Scientist: The target is a PadR N-terminal domain-containing transcription regulator, possibly just one domain of it: MNGKISSDLLRGHTDTIVLKILMDGDSYGYEIYKKIIEKSEGVYELKEATLYSSFRRLEKDGNIISYWGDETLGGRRKYYKITPLGEDVYNLNKHDWEFAKKIIDKLL

The binder is a nanobody that starts as: EVQLVESGGGVVQPGGSLRLSCVASRIITLSEYIAWYRQTPGNQRDWLATIARGGNATYADSVKGRFTVSRDNAKNTVYLQMNSLRPEDTALYYCRDLLKNYWGQGTLVTVSS

Modelled complex:
């Protein structure tokens, strides 16, 4: 792998990244997609399908809710909002990541 | 000391086009991810586009559809084709090797009527 981030390395972090973005305000799918791409400077190779699977999982688990916005050019947009449970999940996942990173750094 | 060299900047009218080049200036090989940025005075550098060695490119929304990044690995060169230029595209344009954290010196693009 020529410096590419493997999909296996990225798997399992998409949900936490989505939660982080939604802590900054309600947003819709394509906007969230754009924010991830721009914040990672294009290195985080995220497929839209992967992102929308994350939305479904987060909503099923009660970490986010969705609602329809007003009609605009191009139709209605589905907005997502983080729940208090979702905020707790984000904080736990972030803490666990920071701990895991410290341990892995010792082993590498 | 300069590892990357941008060129192709200049003055162009709105609606015009320019093609920028980014080439490794010594015996270095461009790494997996090469990105383009731009900067206006008093502001931070804005990410524009990234291209992987395999040719897959990703763009910031502000330039998507107008700018195209491409890569010639045999020439150790990355290009930025800028079309439909607007006055707000006026900036100093930089390339960067993301893995090695090498920057070029920048090439100035001025879009004025």
């Amino acid at each position: 792998m020529n410096g590419k981030i493997s999909s296996d390395l990225l798997r399992g972090h998409t949900d936490t990244i989505v939660l982080k973005i939604l802590m900054d305000g309600d947003s819709y799918g394509y906007e969230i997609y754009k924010k991830i791409i721009e914040k990672s400077e294009g290195v985080y190779e995220l497929k839209e399908a992967t992102l929308y699977s994350s939305f479904r999982r987060l909503e099923k688990d009660g970490n986010i809710i969705s609602y329809w916005g007003d009609e605009t050019l191009g139709g209605r947009r589905k907005y997502y909002k983080i729940t208090p449970l979702g905020e707790d999940v984000y904080n736990l996942n972030k803490h666990d990541w920071e701990f895991a990173k410290k341990i892995i750094d010792k082993l590498l | 000391e300069v590892q990357l060299v941008e060129s192709g900047g200049g003055v162009v009218q709105p609606g015009g086009s320019l093609r920028l080049s980014c080439v490794a200036s010594r015996i270095i090989t461009l790494s997996e991810y090469i990105a383009w940025y731009r900067q206006t005075p008093g502001n931070q550098r804005d990410w524009l586009a990234t291209i992987a060695r395999g040719g897959n490119a990703t763009y910031a929304d502000s330039v998507k559809g107008r700018f195209t990044v491409s890569r010639d690995n045999a020439k150790n060169t990355v290009y930025l084709q800028m079309n439909s230029l607007r006055p707000e595209d006026t900036a100093l344009y930089y390339c960067r090797d993301l893995l090695k954290n090498y920057w070029g010196q920048g090439t100035l693009v001025t879009v004025s009527s």

How does it sit?

Colleague: The structures and the effects of every replacement are computed, not measured. Numbering is sequential along each chain, without an antibody scheme.

The nanobody gathers around target loop residue E41. Binder R96 in CDR3 forms a salt bridge with it, framework Y37 hydrogen-bonds to it, and framework W47 and CDR2 T50 bond to its backbone. W47 also lies against target I37, E38 and G42. Further out, binder Y33 rests on target K4 and V43, binder T58 meets target G42, and binder D61 pairs with the opposite charge of target K34.

Scientist: The first round is R to K at position 53. Is that variant predicted to bind more tightly than the template, our best design so far?

Colleague: No, about as tightly, so the template stays. Neither positive side chain keeps a steady contact with the target from this CDR2 position.

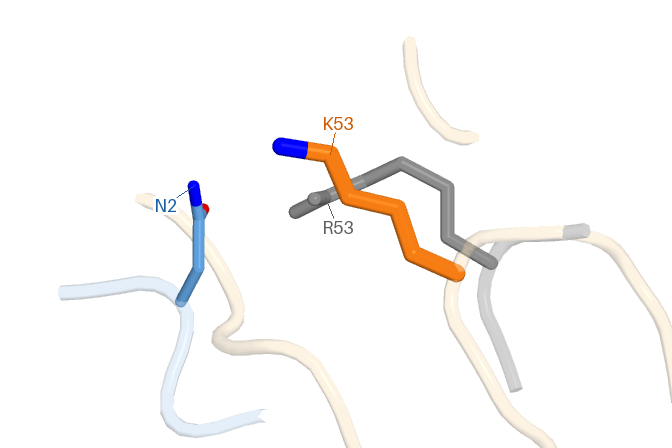
R to K at position 53 near target N2, with the old side chain gray, the new one orange and the target blue. These views use one predicted model apiece and draw its polar contacts as dashes; the description keeps to bonds found in a majority of the models.

Scientist: Can Y to F at position 33, T to V at 58 and L to I at 99 together beat the template?

Colleague: No, they are predicted to fall short. The old residues meet target K4 and V43, touch G42, and graze N2 and G3, respectively. The variant cannot be placed reliably, and no single replacement can be blamed.

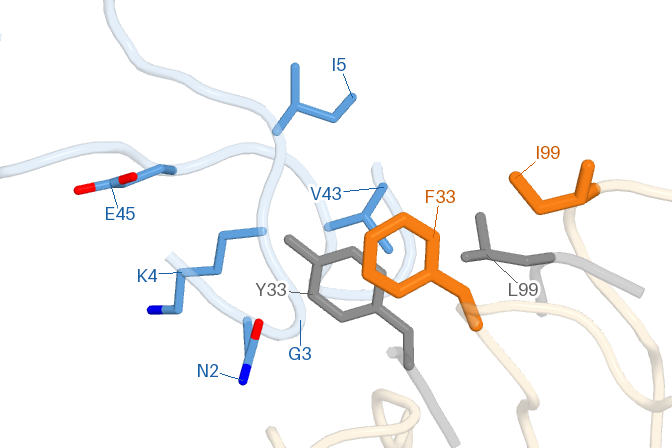
Y to F at position 33 and L to I at 99, with target N2, G3, K4 and V43.

Scientist: Could Y to Q at position 33 boost affinity?

Colleague: No, it is expected to reduce it. Glutamine removes the CDR1 ring that lies on target K4 and V43. That flat surface may matter, though there is no trustworthy pose to check.

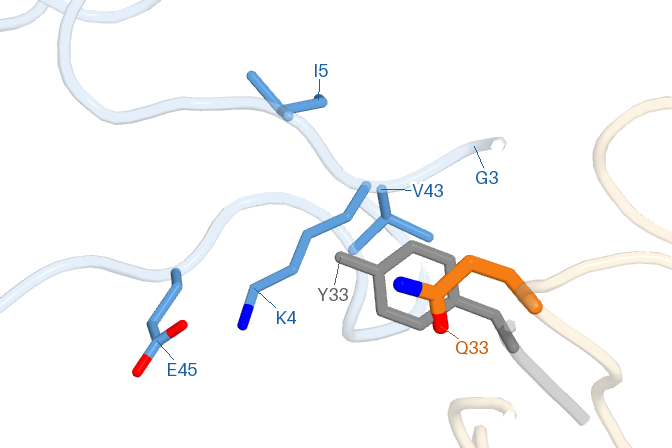
Y to Q at position 33, with target K4, V43 and E45.

Scientist: Before I order E to Q at position 32, does it hurt predicted binding?

Colleague: No, it's essentially neutral. In CDR1, glutamate only brushes target N2 and G3, while glutamine settles against both and K4. The extra contact brings no clear benefit, so the template stands.

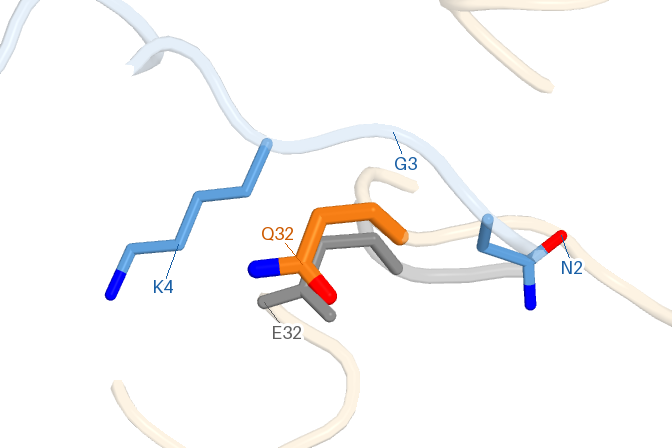
E to Q at position 32, with target N2, G3 and K4.

Scientist: Does E to Y at position 32 give tighter binding?

Colleague: Yes, it is predicted to, and this becomes the template. Where glutamate hardly reached, tyrosine lies against target G3 and K4, and its backbone hydrogen-bonds to that of target N2. This pairing may steady the target's N-terminal loop.

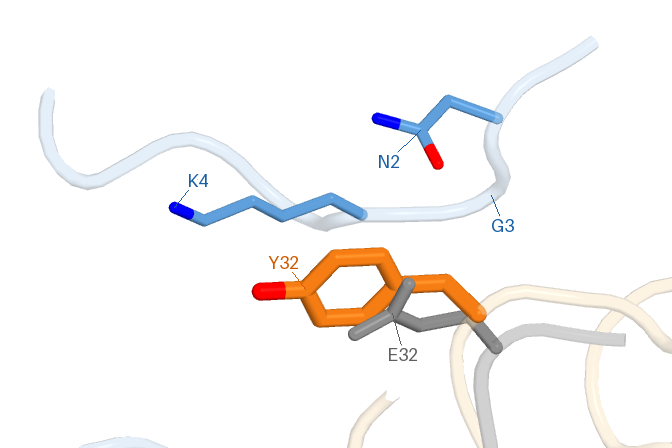
E to Y at position 32, with target N2, G3 and K4.

Scientist: Can L to Y at both positions 98 and 99 out-bind that template?

Colleague: Yes, in the predictions it can, and both CDR3 replacements carry forward. L98 only skimmed target V43, whereas Y98 rests on V43 and E41 and hydrogen-bonds to E41. Tyrosine plausibly suits that mixed patch by offering both a ring and a hydroxyl. Position 99 extends its contact from target G3 to N2. Binder Y32 also gains a bond to target K4, and binder Y33 trades K4 for E45. The credit is shared.

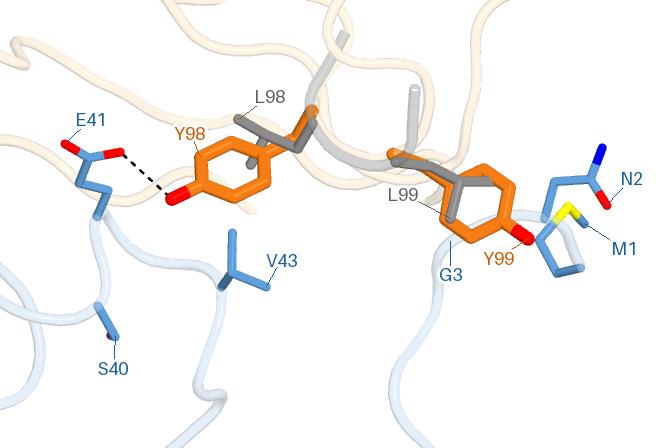
L to Y at positions 98 and 99, with target N2, G3, E41 and V43.

Scientist: Could Y to F at position 33, alone, raise affinity?

Colleague: No, predicted binding stays level, and Y33 remains. Phenylalanine keeps contact with target V43 and E45 but loses G3 and a hydrogen bond to E45. The hydroxyl seems dispensable here.

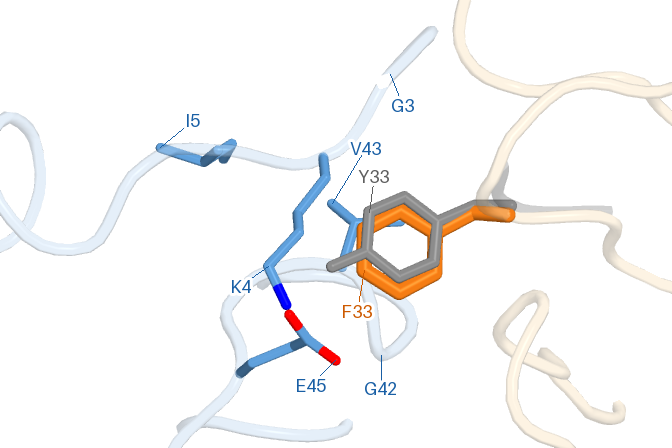
Y to F at position 33, with target G3, V43 and E45.

Scientist: Would combining S to T at position 31, A to N at 52 and T to V at 58 hurt binding?

Colleague: No, it is predicted to help, and all three enter the template. Each firms up a glancing contact. Binder T31 leans on target N2, binder N52 hydrogen-bonds to target E45 as alanine's side chain cannot, and binder V58 sits on target I37 and G42, a sensible nonpolar match. Binder Y32 loses its bond to target K4, and Y33 its contact with target G3. Which replacement drives the gain is unresolved.

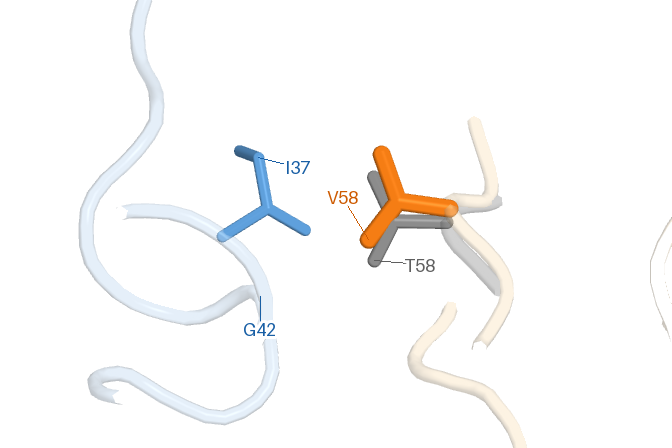
T to V at position 58, with target I37 and G42.

Scientist: With Y to N at position 99, does the nanobody bind more tightly?

Colleague: No, less tightly as modelled, so Y99 stays. Asparagine still touches target G3 and adds a hydrogen bond to its backbone, while binder Y33 regains target K4. But binder Y32 loses its backbone bond to target N2, and framework K64 its bond to target Y30. Those losses may outweigh the local gain.

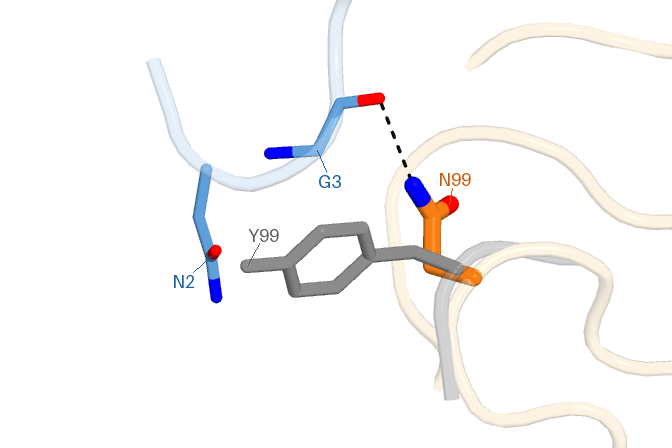
Y to N at position 99, with target N2 and G3.

Scientist: Can Y to G at position 99 outdo the template?

Colleague: No, its predicted binding falls short. With no side chain, it scarcely reaches target G3. Glycine in the target leaves backbone exposed, and the tyrosine ring probably covers it well.

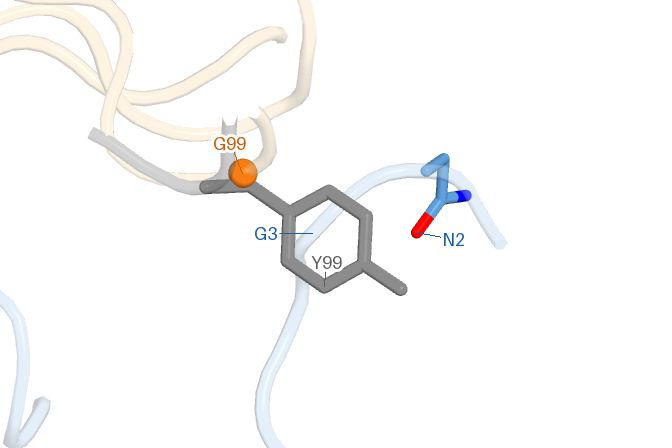
Y to G at position 99, with target N2 and G3.

Scientist: Could Y to L at position 33 with Y to S at 99 strengthen binding?

Colleague: No, computed binding drops sharply. Template Y33 lies on target V43 and E45, hydrogen-bonding to E45 and the V43 backbone, and Y99 covers target G3. Removing both rings may strip too much surface, but the variant's pose is too uncertain to say.

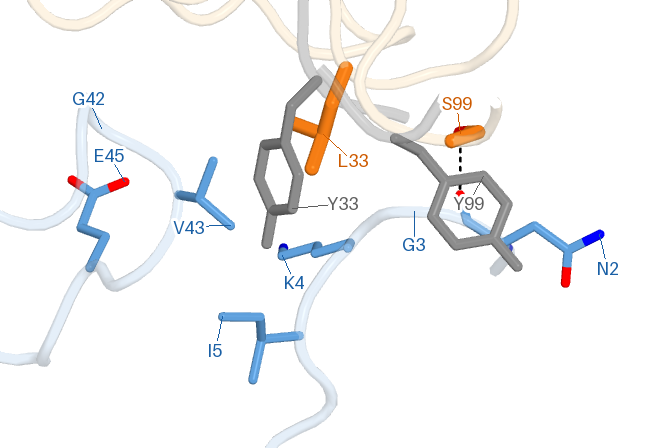
Y to L at position 33 and Y to S at 99, with target G3, V43 and E45.

Scientist: Before V to T at position 58 and Y to L at 99 go on the order sheet, do they hurt?

Colleague: Yes, predicted binding suffers. Position 58 still meets target I37 and G42, and leucine touches target N2 as well as G3. Binder Y33 and W47 even gain contacts, although binder K64 loses its bond to target Y30. The contacts don't clearly explain the decline.

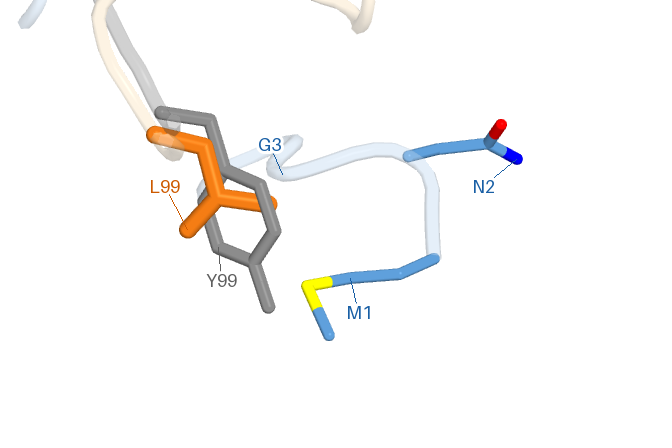
Y to L at position 99, with target M1, N2 and G3.

Scientist: Does a variant with Y to V at position 33, T to N at 50 and V to I at 58 hold on more tightly?

Colleague: No, far less tightly by prediction, and it has no dependable pose. This round alters the ring on target V43 and E45, the threonine bonded to the backbone of target E41, and the valine on target I37 and G42. Any of them could be responsible.

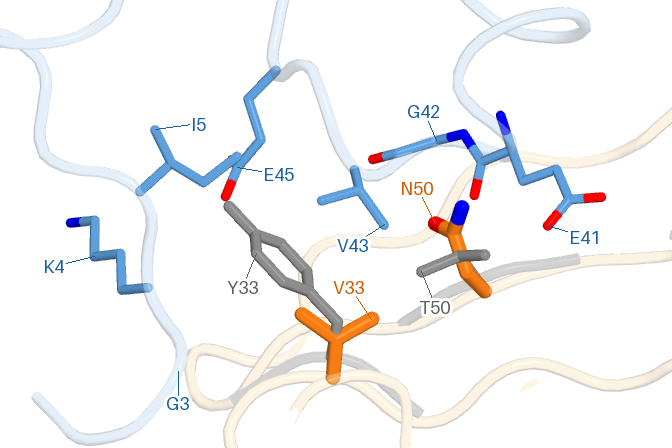
Y to V at position 33 and T to N at 50, laid onto the earlier design's pose, with target E41, G42, V43 and E45.

Scientist: Can Y to K at position 99 out-bind the template?

Colleague: No, it is expected to fall short. Lysine keeps contact with target G3 and hydrogen-bonds to N2. As with asparagine, a new polar bond apparently doesn't make up for losing tyrosine.

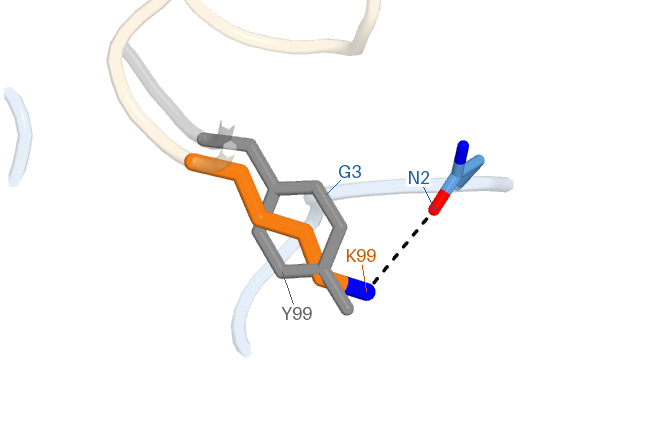
Y to K at position 99, with target N2 and G3.

Scientist: Could going back, Y to E at position 32, boost affinity?

Colleague: No, modelled binding stays level, and Y32 is kept. Glutamate now preserves the backbone bond to target N2 and the contacts with G3 and K4. It sits near the like charge of target E45, and binder Y33 loses its bond to the target V43 backbone, with no evident cost. Perhaps the replacements adopted since now support the pairing with N2.

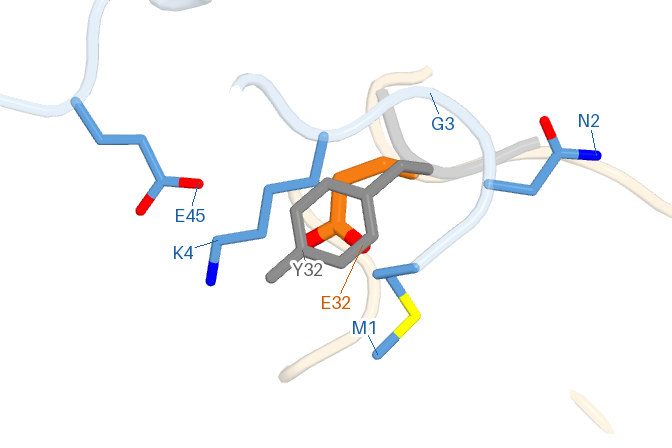
Y to E at position 32, with target N2, G3, K4 and E45.

Scientist: Would ordering Y to L at position 32 cost me binding?

Colleague: Yes, predicted binding suffers badly. Leucine touches target G3, K4 and now I5, but the backbone bond to N2 disappears. Binder Y33 gains a bond to the target I5 backbone, and binder Y99 leaves target G3. Since glutamate kept the N2 pairing and was tolerated, the loop's alignment may matter more than hydrophobic bulk.

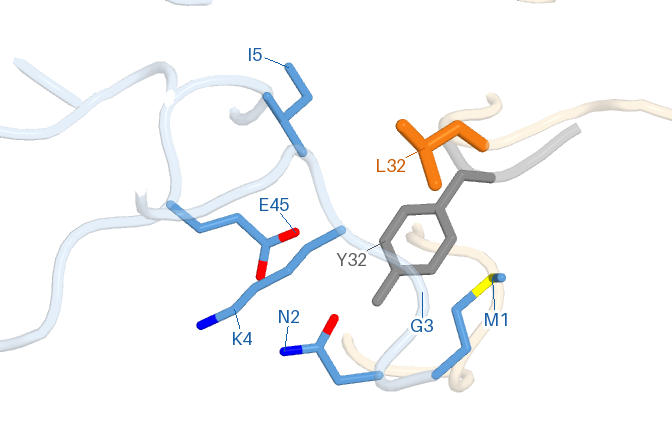
Y to L at position 32, with target N2, G3, K4 and I5.

Scientist: Does Y to T at position 33 with Y to W at 99 tighten binding?

Colleague: No, it is predicted to be far weaker. Threonine removes the ring facing target V43 and E45, while tryptophan enlarges the one facing target G3. No reliable pose emerges, and this round cannot judge tryptophan alone.

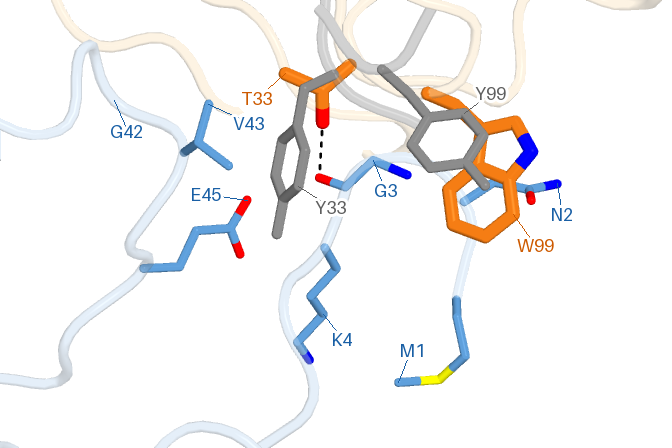
Y to T at position 33 and Y to W at 99, with target G3, V43 and E45.

Scientist: Can Y to F at position 33 beat the current template?

Colleague: Yes, it is predicted to, and it is adopted. Phenylalanine stays against target V43 and E45 while giving up the hydrogen bonds to both. Binder Y32 now touches and hydrogen-bonds to target E45, and binder D61 gains a backbone hydrogen bond with target E38. Removing the hydroxyl may free E45 for Y32. The same replacement was neutral earlier, so its value seems to depend on its neighbours.

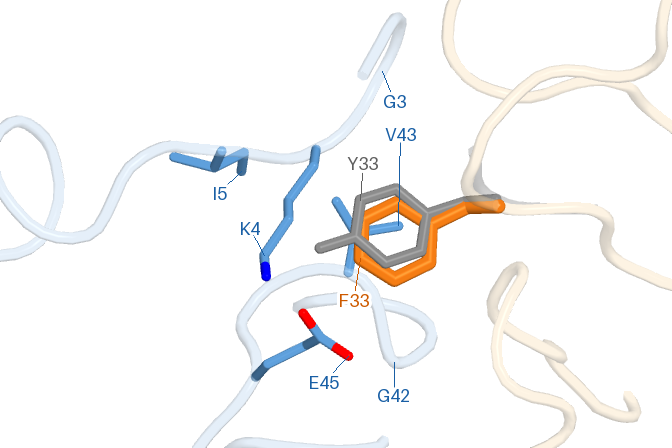
Y to F at position 33, with target V43 and E45.

Scientist: Which design is best overall?

Colleague: That one, with a confidently modelled interface and predicted binding far better than at the start: EVQLVESGGGVVQPGGSLRLSCVASRIITLTYFIAWYRQTPGNQRDWLATINRGGNAVYADSVKGRFTVSRDNAKNTVYLQMNSLRPEDTALYYCRDYYKNYWGQGTLVTVSS

It carries T31, Y32, F33, N52, V58, Y98 and Y99.

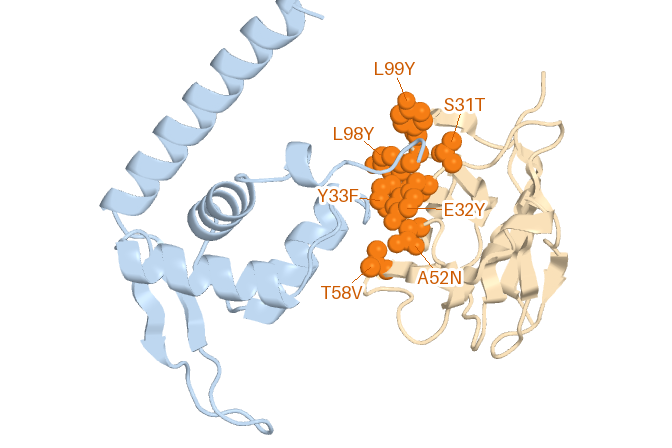
The whole final complex, with the target pale blue, the binder pale orange and side chains that differ from the start as orange spheres.

Scientist: So what does this target want from a binder?

Colleague: The predictions favor surrounding target E41 with a positive charge at binder R96 and hydrogen-bond donors at Y37, W47, T50 and Y98. They favor an aromatic ring at binder position 33 over target V43, phenylalanine in the final setting, with binder Y32 and N52 bonding to target E45. Along the target's N-terminal loop, they favor backbone pairing from position 32 to N2 and tyrosine at 99 over G3. Nonpolar V58 suits target I37, though it, T31, N52 and Y98 are supported only as parts of groups. Framework D61 and K64 add polar contacts to target K34 and Y30.

They disfavor leucine at 32 and glycine, asparagine or lysine at 99, and every variant lacking a ring at 33 fares worse. An extra hydrogen bond alone is no assurance of better predicted binding.